Biochemist: What surface does this minibinder cover on its target, the phage XkdN-like protein?

The target sequence is: MQEAFYKENAKAFRERECSIAPRFQRDGKEMLWKIRAISQAENAEIWKKSGEDPKRYESMVLAASVVFPDLKGADLQDSYGVMGAENLLEKMLTAGEFASLQEAVEAVNQ

The starting binder is: MSEEIRELLEKLMEAVKEGKLSEEEAEEKFEELLEEHPEEFFEHISEASKKARDNEAITNILSRIMMKNMRRQFRYARRKRR

Structural biologist: A mostly helical face, where target Trp47, Pro54, Tyr57, Val61 and Leu62 offer nonpolar surface, flanked by Glu52, Glu58, Glu103 and Glu106. The binder covers it mainly with its third and fourth helices. All structures and outcomes here are computed, not measured.

Biochemist: Starting from that binder, what about Phe42 to Ala with Ser63 to Ala?

Structural biologist: The mutant scores about level with the start, which stays the current lead. Ala42 only grazes target Pro54, and Ala63 gives up the hydrogen bond to target Gln40 but keeps its backbone bond to Asn43. New contacts, including a salt bridge from binder Arg78 to target Glu58, may compensate.

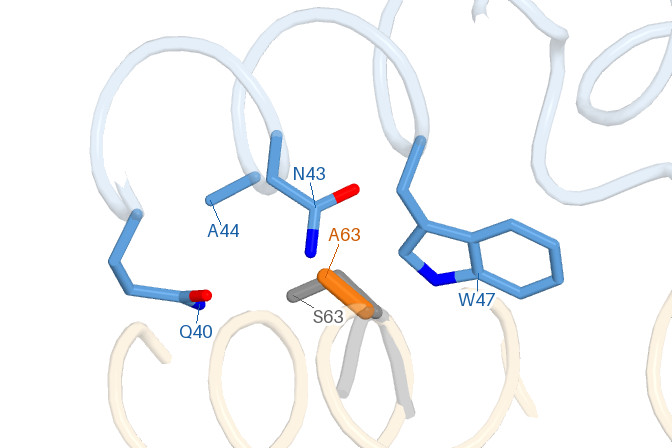
Ser63 to Ala beside target Gln40, Asn43, Ala44 and Trp47, with the old side chain gray, the new one orange and target residues blue. In every panel, a dashed line is a polar contact in that particular model; only those that persist from model to model count as bonds in the text.

Biochemist: And Thr59 to Met, Met70 to Asn and Gln73 to Trp?

Structural biologist: That scores below the start. Met70 lay against target Glu58, Val61, Leu62, Val105 and Glu106, whereas the small, polar Asn reaches only Glu106. Met59 and Trp73 both meet target Trp47, but the binder shifts and several of its residues leave target Pro54. Vacating the nonpolar patch is a plausible cost.

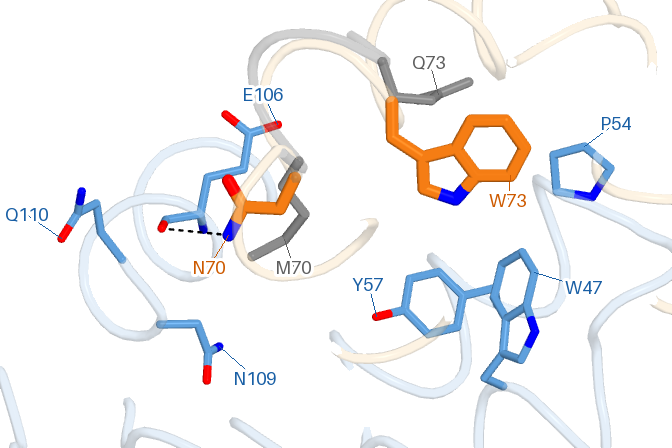
Met70 to Asn and Gln73 to Trp near target Trp47, Pro54, Tyr57 and Glu106, with the old binder laid onto the new pose.

Biochemist: How about Arg53 to Lys and Met67 to Gln?

Structural biologist: It scores much the same, so the start stays. Lys53 drops the salt bridge to target Glu52, though binder Ser49 now hydrogen-bonds there. Gln67 keeps target Asn43 but loses Ile38, Tyr57 and Asn109. These losses seem tolerable.

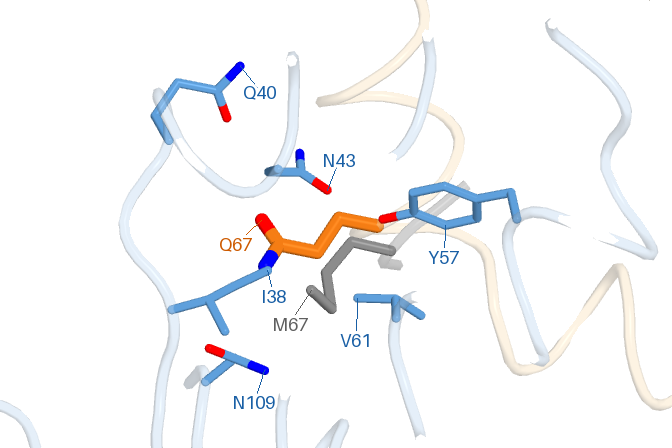
Met67 to Gln among target Ile38, Asn43, Tyr57 and Asn109.

Biochemist: What do Phe42 to Arg and Met70 to Phe do?

Structural biologist: This mutant scores above the start and becomes the current lead. Arg42, on the third helix, still rests on target Pro54 and adds a salt bridge to Glu58. Phe70, on the fourth, keeps methionine's packing partners and also reaches target Tyr57 and Gln102. A positive charge suits the acidic edge and a ring suits the nonpolar patch, so either could be responsible.

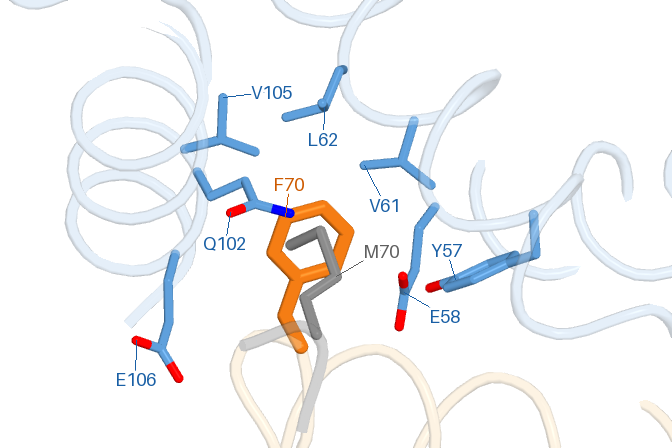
Met70 to Phe against target Tyr57, Glu58, Val61, Leu62 and Val105.

Biochemist: From there, Leu62 to Phe with Phe70 to Leu?

Structural biologist: The two designs score alike, and the current lead stays. Binder Phe62 lies on target Trp47 as leucine did. Leu70 loses target Leu62 but holds Val61 and Val105, suggesting that a ring is not essential there.

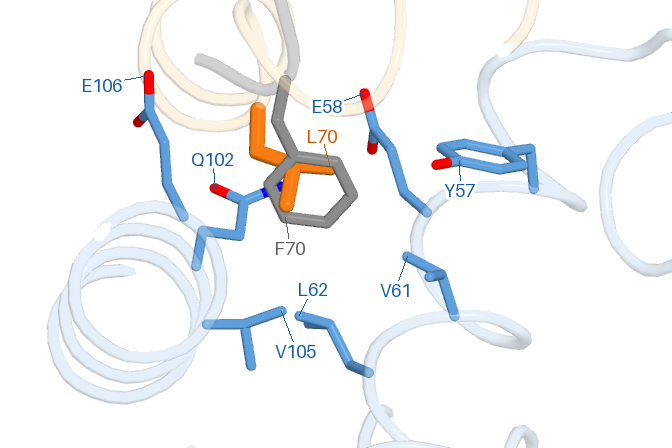
Phe70 to Leu near target Tyr57, Val61, Leu62 and Val105.

Biochemist: What about Arg42 to Asp, Asn60 to Leu and Ser63 to Asn?

Structural biologist: The mutant scores far below the current lead. It has no reliably predicted placement, so I can only reason from the old contacts. Asp42 would put a negative charge near target Glu58, and Asn63 might crowd the spot where serine fits against target Gln40, Asn43, Ala44 and Trp47. Binder Asn60 made only glancing contact.

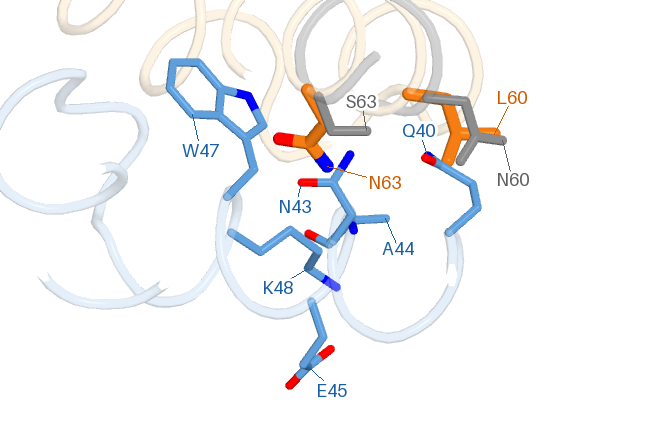
Ser63 to Asn and Asn60 to Leu near target Gln40, Asn43, Ala44 and Trp47, with the mutant laid onto the earlier design's pose.

Biochemist: And Ile45 to Val with Ser63 to Ala?

Structural biologist: It scores below the current lead. Val45 still meets target Trp47 and Pro54, though with one carbon fewer, and Ala63 again forfeits the bond to target Gln40. That alanine was tolerated earlier, which casts suspicion on valine, but the background differed.

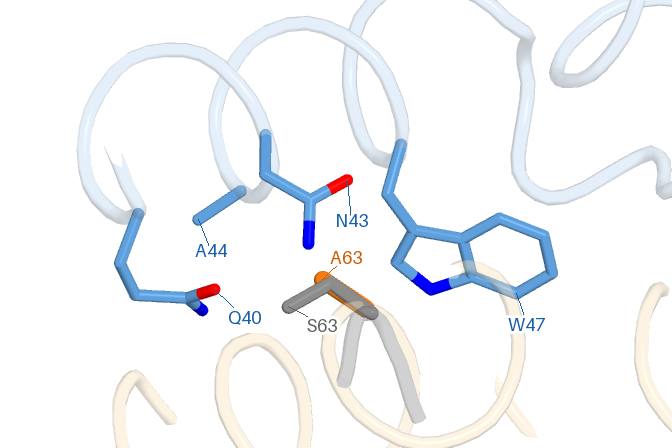
Ser63 to Ala next to target Gln40, Asn43, Ala44 and Trp47.

Biochemist: How do Arg42 to Lys and Phe70 to Trp fare?

Structural biologist: Together they score below the current lead. Lys42 keeps the charge and the contact with target Pro54, but not the bridge to Glu58. Trp70 loses target Tyr57, Glu58 and Glu106, perhaps because its larger ring cannot settle in the same way.

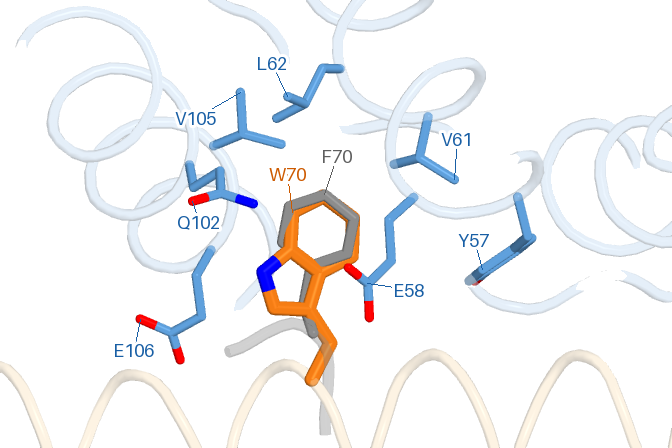
Phe70 to Trp among target Tyr57, Glu58, Val61, Leu62 and Val105.

Biochemist: Arg42 to Met with Ser63 to Thr?

Structural biologist: That pair scores far below the current lead, and its placement is uncertain. Methionine cannot form a salt bridge with target Glu58, although the start managed without one from position 42. Threonine adds a branch close to target Asn43 and Trp47. Crowding at binder position 63 would fit the asparagine mutant too, but neither replacement appears alone.

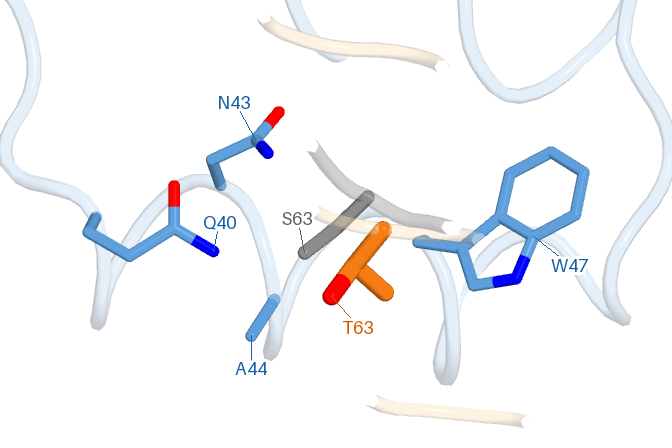
Ser63 to Thr beside target Gln40, Asn43, Ala44 and Trp47.

Biochemist: What happens with Phe70 to Leu and Arg71 to Met?

Structural biologist: This scores above the current lead and takes its place. Leu70 touches only target Glu58 and Val61, and Met71 rests on Glu106, giving up arginine's salt bridges to Glu103 and Glu106. Meanwhile binder Met67 gains target Val61, and binder Phe74 gains target Leu62 and Glu106. The neighbors' repacking may outweigh the losses, though the contacts give no clear explanation.

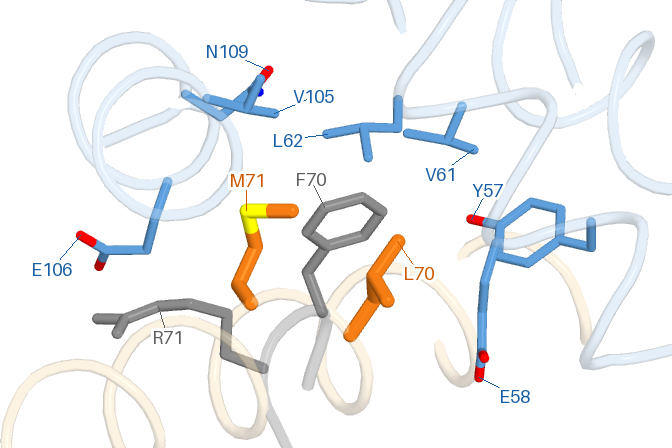
Phe70 to Leu and Arg71 to Met near target Glu58, Val61 and Glu106.

Biochemist: On that background, Ser63 to Ala and Met67 to Gln?

Structural biologist: It scores about even, leaving the current lead in place. Ala63 loses the bond to target Gln40, and Gln67 leaves Ile38 and Val61. Binder Leu70 and Met71 pick up target Tyr57 and Val105 respectively, possibly making up the difference.

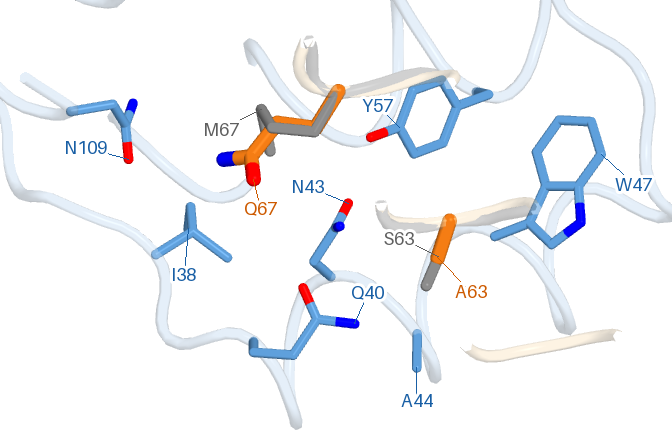
Ser63 to Ala and Met67 to Gln near target Ile38, Gln40, Asn43 and Tyr57.

Biochemist: What about Thr59 to Phe, Leu62 to Met and Ala77 to Met?

Structural biologist: The mutant scores far below the current lead. Phe59 trades target Ala44 for Trp47, Lys48 and Glu52, and Met77 reaches target Gln102. However, Met62 hardly meets target Trp47, binder Ile45 leaves it, and binder Arg42 loses target Pro54 and Glu58. The added bulk may disturb better contacts than it makes.

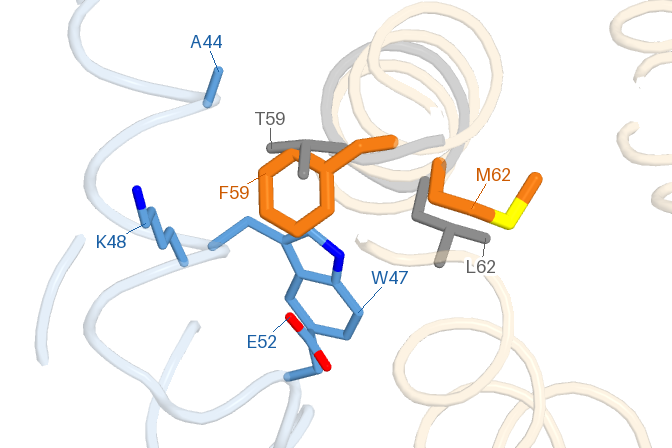
Thr59 to Phe and Leu62 to Met around target Ala44, Trp47, Lys48 and Glu52.

Biochemist: And Ile45 to Leu with Arg75 to Met?

Structural biologist: That scores below the current lead. Leu45 keeps target Trp47 but loses Pro54, so the position of the branch may matter. Met75 still touches target Glu106, but without arginine's salt bridge.

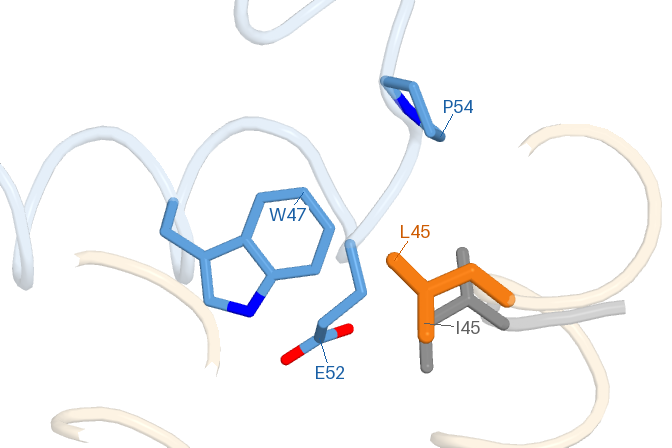
Ile45 to Leu near target Trp47, Glu52 and Pro54.

Biochemist: How about Leu62 to Phe and Met71 to Asp?

Structural biologist: It scores below the current lead. Binder Phe62 stays on target Trp47, but Asp71 brings a negative charge close to target Glu103 and Glu106. Repulsion is a likely contributor, and the binder shifts, with Met67 losing its backbone bond to target Tyr57.

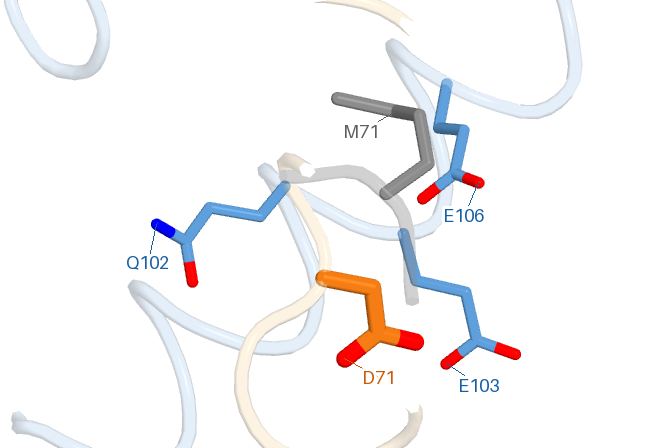
Met71 to Asp near target Gln102, Glu103 and Glu106, with the old binder laid onto the new pose.

Biochemist: Arg64 to Lys, Phe74 to Leu and Arg75 to Met?

Structural biologist: These score on a par with the current lead, which stays. Lys64 settles against target Gln40, Leu74 keeps Gln102 and Glu106 while losing target Leu62 and Val105, and Met75 only brushes Glu106. The salt bridge from binder position 75 therefore seems dispensable here, which points toward Leu45 in the earlier pairing.

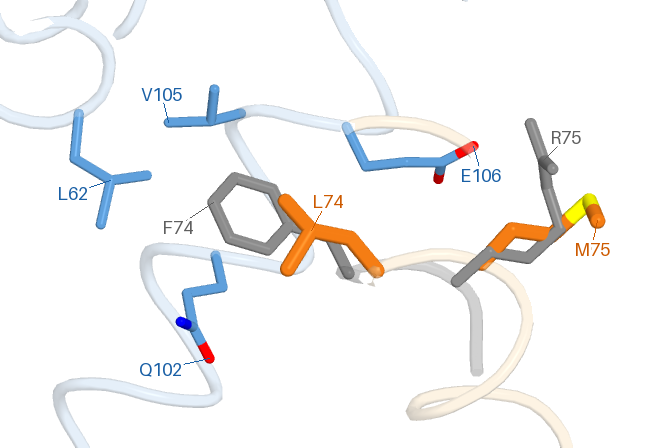
Phe74 to Leu and Arg75 to Met near target Leu62, Gln102, Val105 and Glu106.

Biochemist: What of Leu62 to Phe with Arg75 to Thr?

Structural biologist: This mutant scores far below the current lead. Thr75 exchanges the salt bridge to target Glu106 for a hydrogen bond. Binder Phe62 remains on target Trp47, while binder Ile45 slips off target Pro54. Such modest changes do not explain so large a drop.

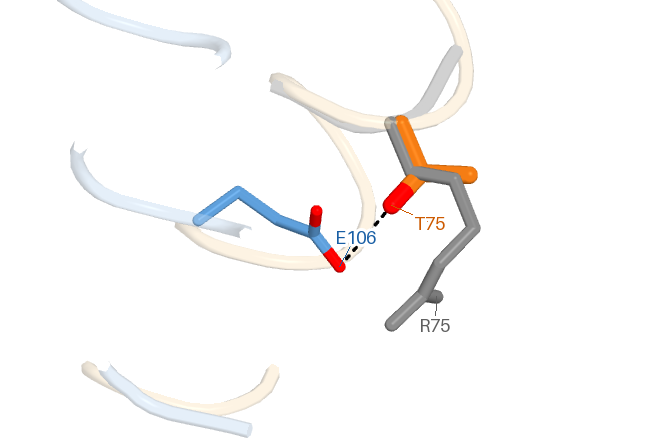
Arg75 to Thr beside target Glu106.

Biochemist: And Met67 to Phe, Leu70 to Phe and Phe74 to Leu?

Structural biologist: The combination scores above the current lead and replaces it. Phe67 keeps target Ile38, Asn43 and Val61, plus the backbone bond to Tyr57, and adds Asn109. Phe70 reaches target Leu62, which the smaller Leu74 gives up along with Val105. Moving the aromatic bulk along the helix may fill the nonpolar patch better, though no single replacement can take the credit.

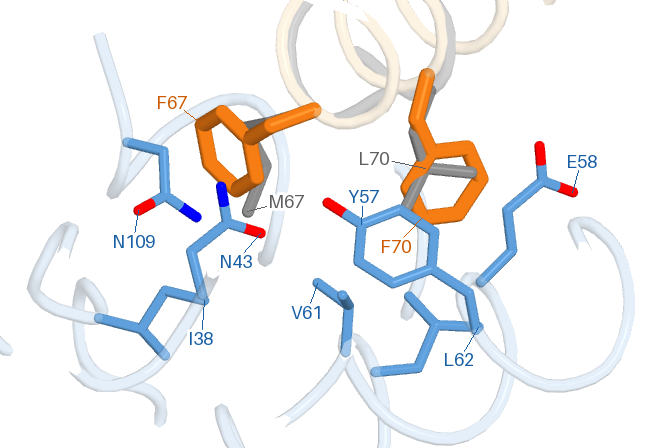
Met67 to Phe and Leu70 to Phe against target Ile38, Asn43, Val61, Leu62 and Asn109.

Biochemist: From that design, Phe70 to Met, Met71 to Asp and Arg78 to Tyr?

Structural biologist: It scores below the current lead. Met70 keeps the same partners, but Asp71 now lies near target Glu58, and Tyr78 loses both Glu103 and the salt bridge to Glu106. Adding a negative charge while removing a positive one probably suits this acidic surface poorly.

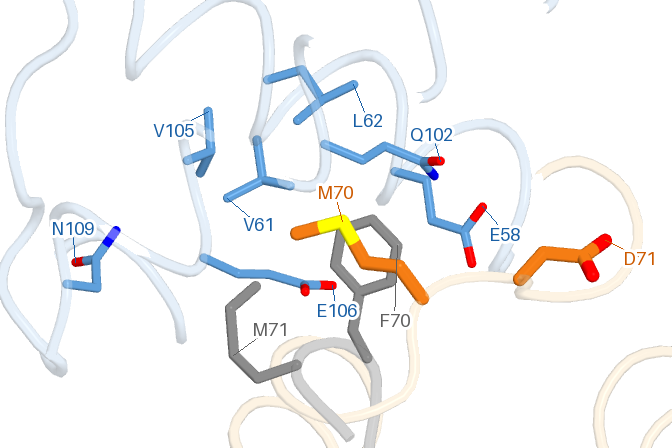
Phe70 to Met and Met71 to Asp near target Glu58, Val61, Leu62 and Glu106.

Biochemist: What about Thr59 to Phe with Leu74 to Asn?

Structural biologist: The pair scores below the current lead. Phe59 again reaches target Trp47, Lys48 and Glu52, while binder Leu62 loses Trp47, as though the ring competes for that surface. The polar Asn74 keeps target Glu106 but leaves Gln102.

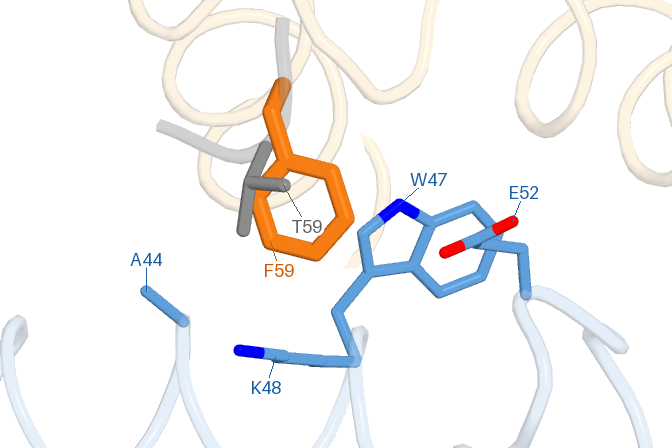
Thr59 to Phe beside target Ala44, Trp47, Lys48 and Glu52.

Biochemist: Which design comes out best overall?

Structural biologist: The one carrying Phe42 to Arg, Met67 to Phe, Arg71 to Met, Met70 to Phe and Phe74 to Leu. It scores far above the start, with a confidently predicted interface.

Its sequence is: MSEEIRELLEKLMEAVKEGKLSEEEAEEKFEELLEEHPEEFREHISEASKKARDNEAITNILSRIMFKNFMRQLRYARRKRR

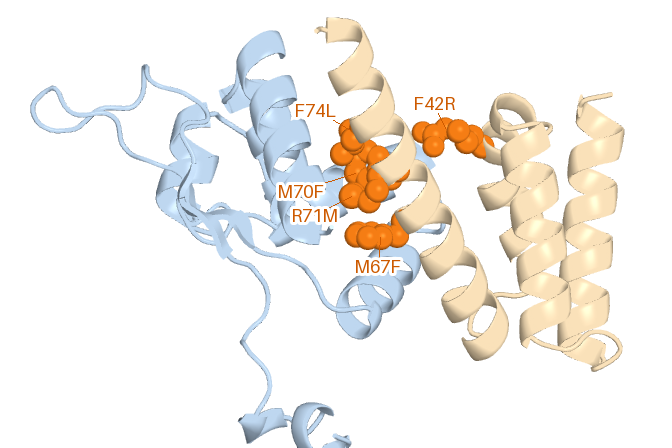
The final complex, with the target pale blue, the binder pale orange and side chains that differ from the start as orange spheres.

Biochemist: So what does this target want from a binder?

Structural biologist: The predictions favor a nonpolar core with positive charges at its edges. Binder Ile45, Leu62 and Met66 cover target Trp47, with Ile45 and Met66 also on Pro54. Binder Phe67 and Phe70 cover the patch around target Val61, although leucine can serve at 70, and Met71 and Leu74 lie against target Glu106. Binder position 63 seems to need a small residue, serine or sometimes alanine. At the edges, binder Arg42 pairs with target Glu58, Arg75 and Arg78 with Glu106, and Arg81 with Glu103, though not every bridge appears essential.

The predictions disfavor mutants with aspartate at binder positions 42 or 71, bulk at 59, anything larger than serine at 63, asparagine or tryptophan at 70, or valine or leucine at 45. Every replacement came with others, so these preferences remain inferences from combinations.